Design review of an antibody Fv against the molybdopterin synthase catalytic subunit

The target was the catalytic subunit of a bacterial molybdopterin synthase, an enzyme of molybdenum cofactor biosynthesis. The site ran from its N-terminal loop through a strand and a second loop into a helix, with another helix alongside. All structures and binding outcomes described here were predicted by computation, and none was measured.

Target sequence: MKVTADPVPYFAQLVKTAIDISEHTAWLASPDCGAVLVFCGNVRQSNRDRIVTRIDYQAYESMALSQLTAVVQSLVTEGATRALAVHRLGMLEVGETSVLLGISLPHRKDGFQLLERGMEQIKKLVPIWKHEHYRDGNPAWVEGS

Starting Fv: VH: QVQLQESGPGLVAPSQSLSITCTVSGFSLTRSKVNWVRQPPGKGLEWLGMINSGGGTEYNSALKSRLSISKDNSKSQVFLKMNSLHTDDTARYYCARTSPFGMDYWGQGTTLTVSS VL: DIVLTQSPASLSASVGETVTITCRASGNVGGNLAWYQQKQGKSPQLLVYSASRLADGVPSRFSGSGSGTQYSLKINSLQPEDFGSYYCQHKYDPPHTFGGGTKLEIK

Folding the sequences together gives this model.
Amino acid sequence: MKVTADPVPYFAQLVKTAIDISEHTAWLASPDCGAVLVFCGNVRQSNRDRIVTRIDYQAYESMALSQLTAVVQSLVTEGATRALAVHRLGMLEVGETSVLLGISLPHRKDGFQLLERGMEQIKKLVPIWKHEHYRDGNPAWVEGS
Amino acid sequence: QVQLQESGPGLVAPSQSLSITCTVSGFSLTRSKVNWVRQPPGKGLEWLGMINSGGGTEYNSALKSRLSISKDNSKSQVFLKMNSLHTDDTARYYCARTSPFGMDYWGQGTTLTVSS
Amino acid sequence: DIVLTQSPASLSASVGETVTITCRASGNVGGNLAWYQQKQGKSPQLLVYSASRLADGVPSRFSGSGSGTQYSLKINSLQPEDFGSYYCQHKYDPPHTFGGGTKLEIK
Repeated sequence: MKVTADPVPYFAQLVKTAIDISEHTAWLASPDCGAVLVFCGNVRQSNRDRIVTRIDYQAYESMALSQLTAVVQSLVTEGATRALAVHRLGMLEVGETSVLLGISLPHRKDGFQLLERGMEQIKKLVPIWKHEHYRDGNPAWVEGS
Repeated sequence: QVQLQESGPGLVAPSQSLSITCTVSGFSLTRSKVNWVRQPPGKGLEWLGMINSGGGTEYNSALKSRLSISKDNSKSQVFLKMNSLHTDDTARYYCARTSPFGMDYWGQGTTLTVSS
Repeated sequence: DIVLTQSPASLSASVGETVTITCRASGNVGGNLAWYQQKQGKSPQLLVYSASRLADGVPSRFSGSGSGTQYSLKINSLQPEDFGSYYCQHKYDPPHTFGGGTKLEIK
């Protein structure tokens, strides 16, 4: 007798390639969901009054993945139909997406607050650091994503 | 239903170029990645490269100088081009859709034989 | 490039046995490891993604585990239809290489 597993309604990933936002929004969508909400964290040119040229994101990979997974699992427990989080590691140029957090829900009700809380949890709990490179001056390590 | 089908020339002489077309249906190339993988006779799988929803590409580093992947979203086609063929390029060539879960749908593959 | 080393390269087992195939990565792959099954004359099929999650329709006798550089695929209570080749693949730092494969033969 074959037994098949049910699909898990959440996932997290660490990637070394560009985050494919269209692919992920397609996964979040379902016939039962009228709302898809995503947050894209992008590398900005300006940070702490310096001009950033690129950022090297590093992580304790197994712990970071575990914590990202816990965050998206909690979003499903709290009402999302599906949830995902993807963080890119390695060297990113200005304008590139470093983190994608997404949820889908039947209706948009409190989805915005849920997404905001998810992103705050990622920033607080997930051990990812960034090594900012500036147009002028030496690189610096900064906590967080 | 999701389907991918490869079509290519079958037999090609050494030093010539290969062009294989992957025709897809049941999903949009603007929302999914496609990977190319080959398998020489009796041997394992070799990743060749991928093209993402936005058209960005990544390639096998050993083959990068000879490979090009492109697509036409409106025709639902992905193209693999390989220059300067060797007999070692003889293999079955697959295209596969990638979801966040991995390569979840594969074509049947098309065989390329490189022989004089 | 991250190299994936599978072991064993081949193995024979009887129906009902439990087998384990390993995949060692030359660098951390961040849990971005998949397993594929390829039956003779067929295209590969996704079995496991994200190291430990079963793809849709895959029997629960399959399980994946591991983190960092060490990963395993376990098949409990081997069935005749499990005969074939198994490949790991990482999808972390490009190129997204495959392991060398493990050929599973039924005694």

Residues are numbered sequentially along each chain, not by an antibody convention. In the starting model, heavy CDR-H3 lay against target Phe11, His24 and Trp27, while heavy Lys33 formed a salt bridge with target Glu23. Light CDR-L3 covered target Leu14 to Thr17, and CDR-L2 and the nearby framework met the target's N-terminal stretch. Each candidate was built from, and compared with, the best design so far, called the incumbent.

The first candidate changed light Asn28 to Ser in CDR-L1, where the asparagine only grazed target Glu61. The substitution was predicted to be advantageous and was kept. Ser28 hydrogen-bonded to Glu61, probably because its short side chain placed a hydroxyl at a suitable distance from the carboxylate. Elsewhere, light Asn32 gained a hydrogen bond to target Gln13, while heavy Pro100 lost its backbone bond to that residue.

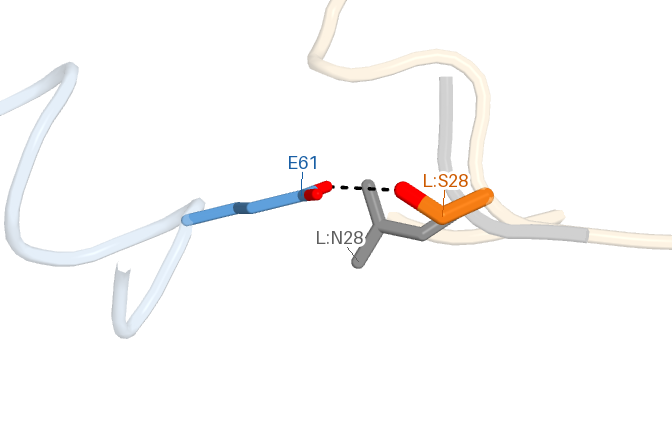
Light Asn28 to Ser beside target Glu61, with the old side chain in gray, the new one in orange and target residues in blue. Throughout, dashed lines are the polar contacts of just the one model drawn; a bond that most other predictions lack is treated as absent in the text.

Light Asp93 to Phe came next, at a CDR-L3 position that rested against target Lys16. The calculation strongly disfavored it. The candidate had no reliable binding pose, so its contacts could not be read. Replacing a small acid with a bulky ring beside a lysine may have cost both fit and charge complementarity.

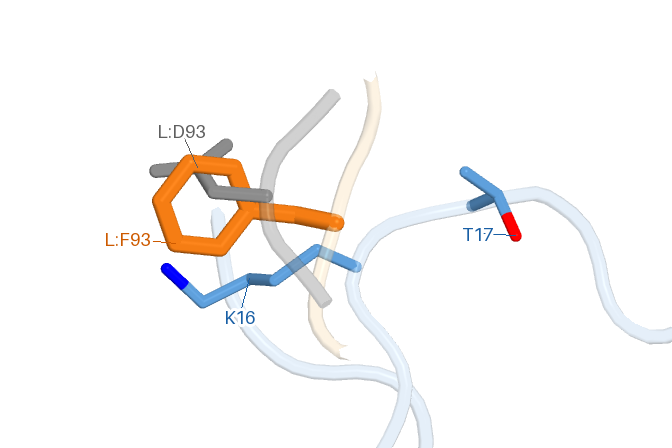
Light Asp93 to Phe near target Lys16 and Thr17, with the variant laid onto the earlier design's pose.

In CDR-H1, heavy Arg31, which lay against target Ala26, was changed to Leu. This was predicted to be tolerated but no improvement, and Arg31 stayed. Leucine kept the Ala26 contact and also reached target Ser22, suggesting that an aliphatic side chain could stand in for arginine against this helix.

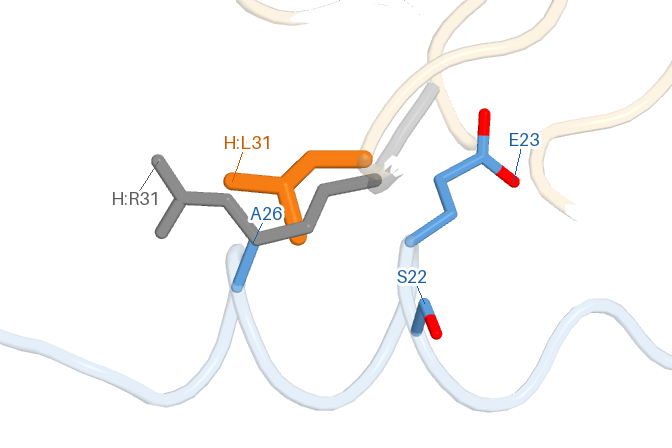
Heavy Arg31 to Leu with target Ser22, Glu23 and Ala26.

Light Ser28 to Phe replaced the serine that hydrogen-bonded to target Glu61. The predicted effect was negative, and the serine was retained. The ring spread over target Leu14, Glu61, Ser62 and Leu65, but the pose shifted. Despite some new contacts elsewhere, heavy Lys33 lost its salt bridge to target Glu23 and heavy Arg31 left target Ala26. Making room for the ring apparently pulled the heavy chain away from useful contacts.

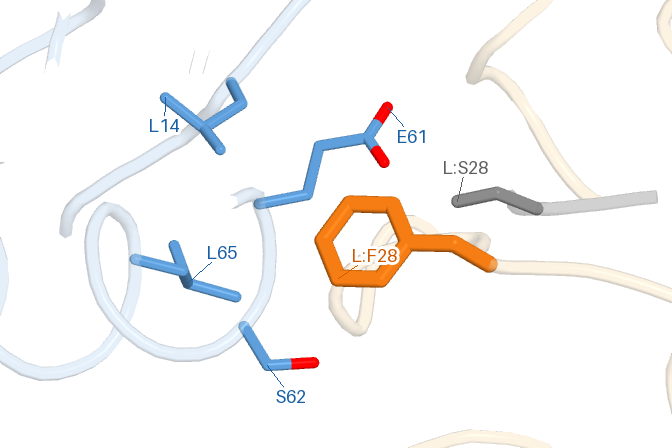
Light Ser28 to Phe among target Leu14, Glu61, Ser62 and Leu65.

The next candidate combined heavy Ser53 to Thr, heavy Phe101 to Leu and light Arg53 to Tyr. The serine had hydrogen-bonded to target Asp20, the phenylalanine had leaned on target Trp27, and the arginine had touched target Val8 and bonded to the backbone of Tyr10. Together they were predicted to stabilize the complex, and all three entered the incumbent. Thr53 kept the Asp20 bonds and added packing against Asp20 and Ser22. Leu101 contacted both Phe11 and Trp27, while Tyr53 held Val8 without the backbone bond. Heavy Thr30 and Pro100 gained backbone bonds to target Ser22 and Gln13, respectively, although light Asn32 lost its bond to Gln13. Closer packing was a plausible cause, but no single substitution could be credited.

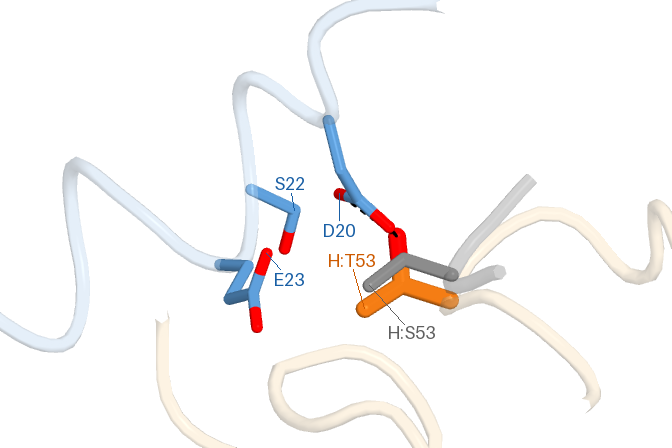
Heavy Ser53 to Thr with target Asp20, Ser22 and Glu23.

Heavy Ser99 to Asn altered a CDR-H3 residue that just brushed target Glu23. The predicted effect was neutral, so the incumbent stood. Asparagine made equally little contact, which suggested that the position was peripheral.

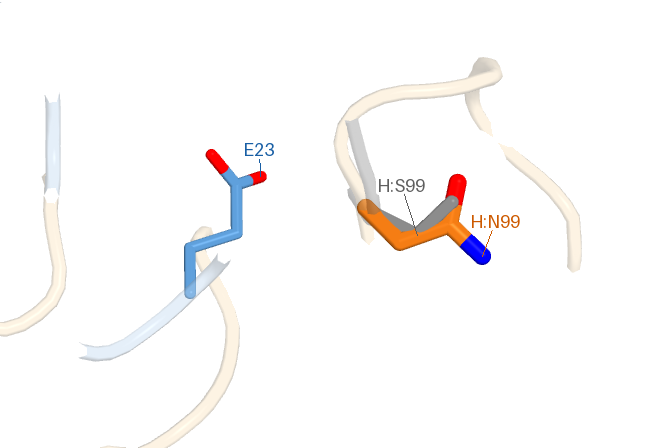
Heavy Ser99 to Asn near target Glu23.

Light Pro94, lying on target Thr17 in CDR-L3, was then changed to Val. This candidate was expected to be a stronger binder and became the incumbent. Valine also packed on Thr17, and the differences appeared at its neighbors. Light Tyr92 gained a backbone-to-backbone hydrogen bond with target Lys16 but lost packing on target Glu61, and light Asp93 lost a salt bridge to Lys16. Removing the proline ring may have let the loop settle against the target backbone.

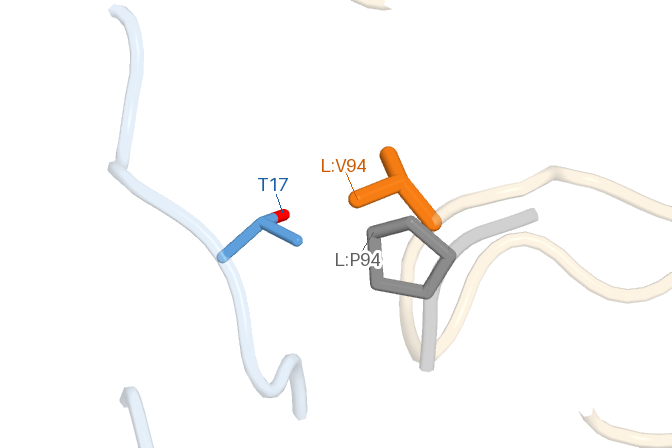
Light Pro94 to Val against target Thr17.

Heavy Asn52 to Tyr, heavy Ser99 to Asn and light Gly30 to Ser were tried together. The old residues made only marginal contact: Asn52 with target Asp20, Ser99 with Glu23, and Gly30 with Leu14, Glu61 and Leu65. The calculation neither favored nor disfavored the set, and it was dropped. Tyr52 packed on target Ala18 and Asp20 and bonded to the Ala18 backbone, while Asn99 remained peripheral. Ser30 touched Leu14 and bonded to Glu61, but light Ser28 lost its own bond to that glutamate, so one serine may simply have replaced the other as its partner.

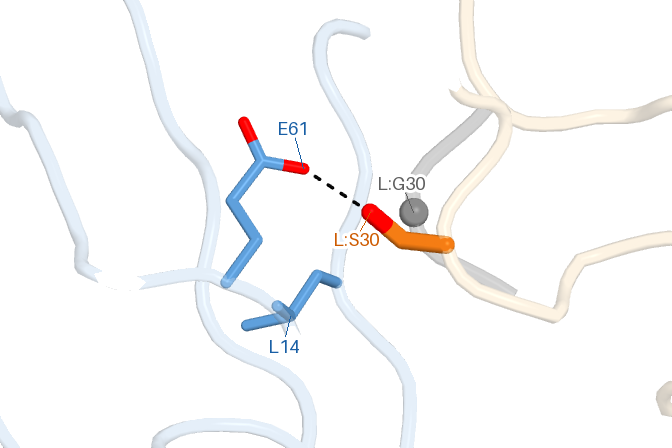
Light Gly30 to Ser with target Leu14 and Glu61.

Heavy Asn52 to Tyr was also tested alone, again replacing the faint CDR-H2 contact with target Asp20. It was predicted to be tolerated, without benefit, and was not adopted. The tyrosine made the same contacts with Ala18 and Asp20, while light Ser60 lost a bond to the backbone of target Lys2. The contacts did not clearly explain why the added packing brought no gain.

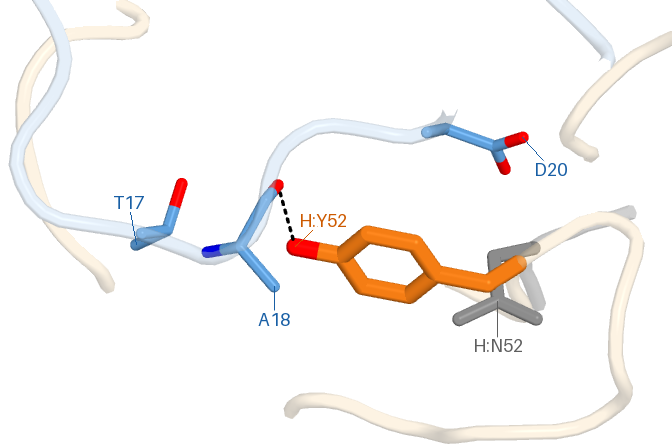
Heavy Asn52 to Tyr beside target Thr17, Ala18 and Asp20.

Another candidate joined heavy Thr98 to Ser, heavy Ser99 to Asn and light Gly30 to Ser. Both heavy residues had skimmed target Glu23, and the glycine had skimmed Leu14, Glu61 and Leu65. Predicted binding was essentially unchanged, and the incumbent remained. The heavy positions stayed marginal, and Ser30 again met Leu14 and bonded to Glu61. That gain may have been offset near target Lys2, where light Ser60 lost a bond and light Arg61 brought a like charge close.

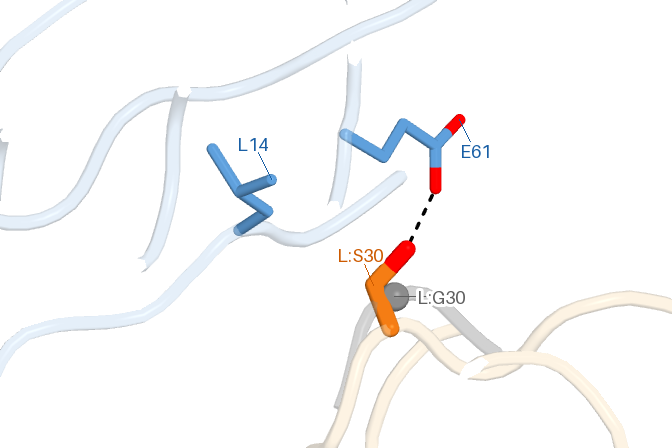
Light Gly30 to Ser, from the candidate that also changed heavy Thr98 and Ser99, with target Leu14 and Glu61.

Heavy Leu101 to Gln was combined with light Asn32 to Lys and light Lys91 to Glu. In the incumbent, Leu101 packed on target Phe11, Asn32 bonded to the backbone of target Leu14, and Lys91 grazed target Val15. The combination was predicted to be damaging and was discarded. Gln101 touched Trp27 instead of Phe11, Lys32 lay on Gln13 and Val15 without the backbone bond, and Glu91 made little contact. A polar group on an aromatic patch and the lost hydrogen bond were both plausible costs, but they could not be separated.

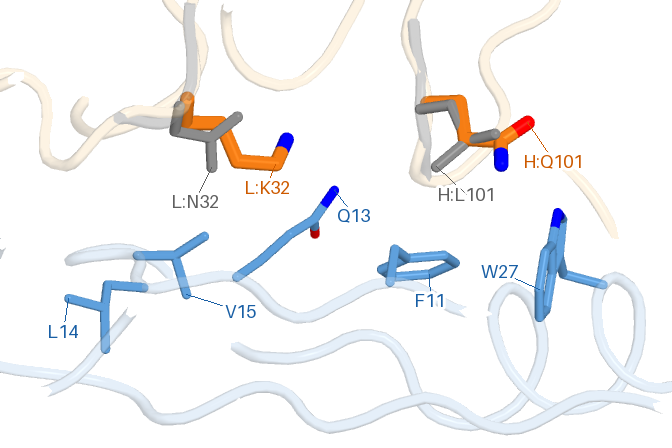
Light Asn32 to Lys and heavy Leu101 to Gln with target Phe11, Gln13, Leu14, Val15 and Trp27.

A heavy-chain candidate carried Asn52 to Arg, Thr53 to Ser and Pro100 to Asn. Asn52 had been close to target Asp20, Thr53 had bonded to it while packing on Ser22 and Glu23, and Pro100 had nestled among target Phe11, Glu23, His24 and Trp27. It was expected to be a weaker binder and was set aside. Asn100 preserved that packing and added hydrogen bonds, but Arg52 found no stable partner, Ser53 lost Asp20, and heavy Arg31 lost target Thr25 and Ala26. Serine had bonded to Asp20 in the starting design, so the loosening of CDR-H2 probably reflected the combination.

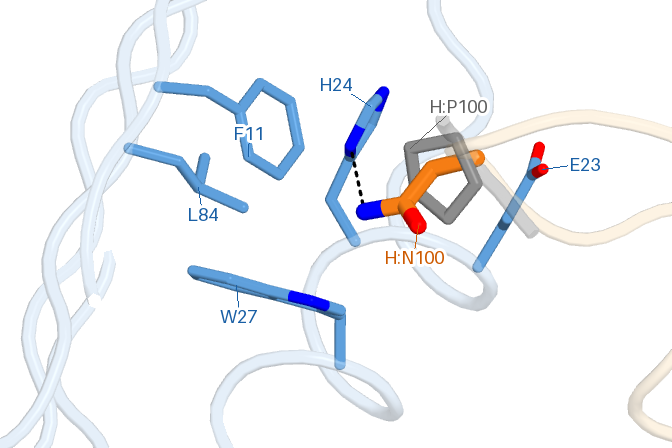
Heavy Pro100 to Asn with target Phe11, Glu23, His24, Trp27 and Leu84.

Heavy Asn52 to Tyr was next tried with heavy Pro100 to Thr and light Asp56 to Glu. These replaced the slight contact with target Asp20, the proline seated against Phe11 and the adjoining helix, and an aspartate at the fringe of target Ala5 and Pro7. The predicted effect was negligible, and none was carried forward. Tyr52 again reached Ala18, and Glu56 had no lasting contact. Thr100 kept the aromatic packing and bonded to His24 and the Glu23 backbone, though it lacked proline's backbone bond to Gln13. A compact residue other than proline therefore seemed able to fill this space.

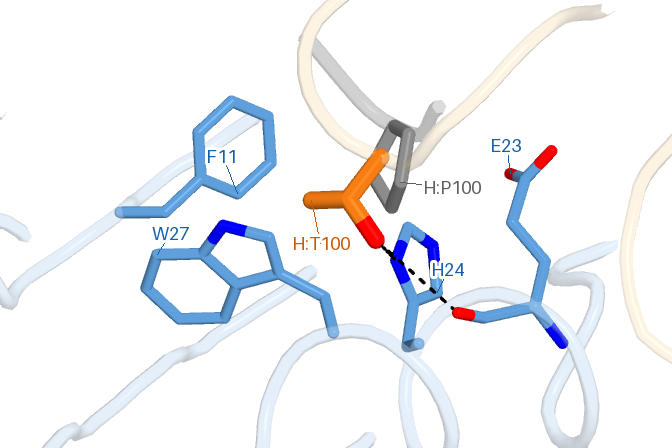
Heavy Pro100 to Thr with target Phe11, Glu23, His24 and Trp27.

Light Tyr92 to Arg changed a CDR-L3 residue that covered target Leu14, Val15 and Lys16 and hydrogen-bonded to Glu61 and the Lys16 backbone. It was predicted to destabilize the complex severely, and the tyrosine stayed. Arginine kept the backbone bond and formed a salt bridge with Glu61, but it gave up Leu14 and Val15 and placed a positive charge beside Lys16. Light Ser28 also lost its bond to Glu61. The salt bridge apparently could not make up for the lost nonpolar packing and the repulsion.

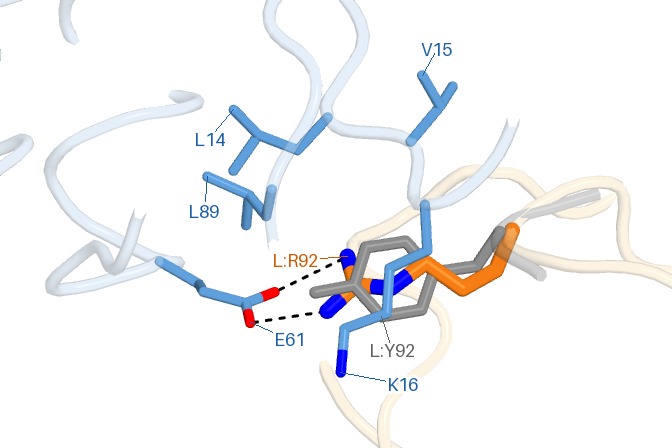
Light Tyr92 to Arg with target Leu14, Val15, Lys16, Glu61 and Leu89.

The best design overall carried heavy Ser53 to Thr and Phe101 to Leu, with light Asn28 to Ser, Arg53 to Tyr and Pro94 to Val. Its interface was modelled with confidence, and it was expected to be a far stronger binder than the starting Fv.

Final Fv: VH: QVQLQESGPGLVAPSQSLSITCTVSGFSLTRSKVNWVRQPPGKGLEWLGMINTGGGTEYNSALKSRLSISKDNSKSQVFLKMNSLHTDDTARYYCARTSPLGMDYWGQGTTLTVSS VL: DIVLTQSPASLSASVGETVTITCRASGSVGGNLAWYQQKQGKSPQLLVYSASYLADGVPSRFSGSGSGTQYSLKINSLQPEDFGSYYCQHKYDVPHTFGGGTKLEIK

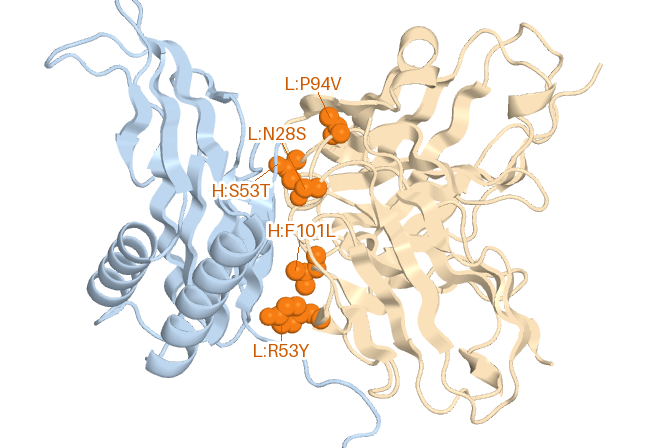
The whole final complex, with the target in pale blue, the binder in pale orange and side chains that differ from the start as orange spheres.

On the light chain, the predictions favored tyrosine at 92 over target Leu14 to Lys16, aspartate at 93 beside Lys16, valine over proline at 94, and a small hydroxyl at 28 for target Glu61. The best design also kept light Asn32 bonded to the Leu14 backbone and light Tyr53 on target Val8. On the heavy chain, the favored arrangement had Thr53 bonded to target Asp20, Lys33 paired with Glu23, and a compact residue at 100 with a nonpolar one at 101 on the Phe11 and Trp27 patch. Added contacts at heavy 31, heavy 52 and light 30 brought no predicted gain. The calculation disfavored phenylalanine at light 28 or 93, arginine at light 92 beside target Lys16, and combinations that gave up the Asp20 bonds or the Leu14 backbone bond and Phe11 packing.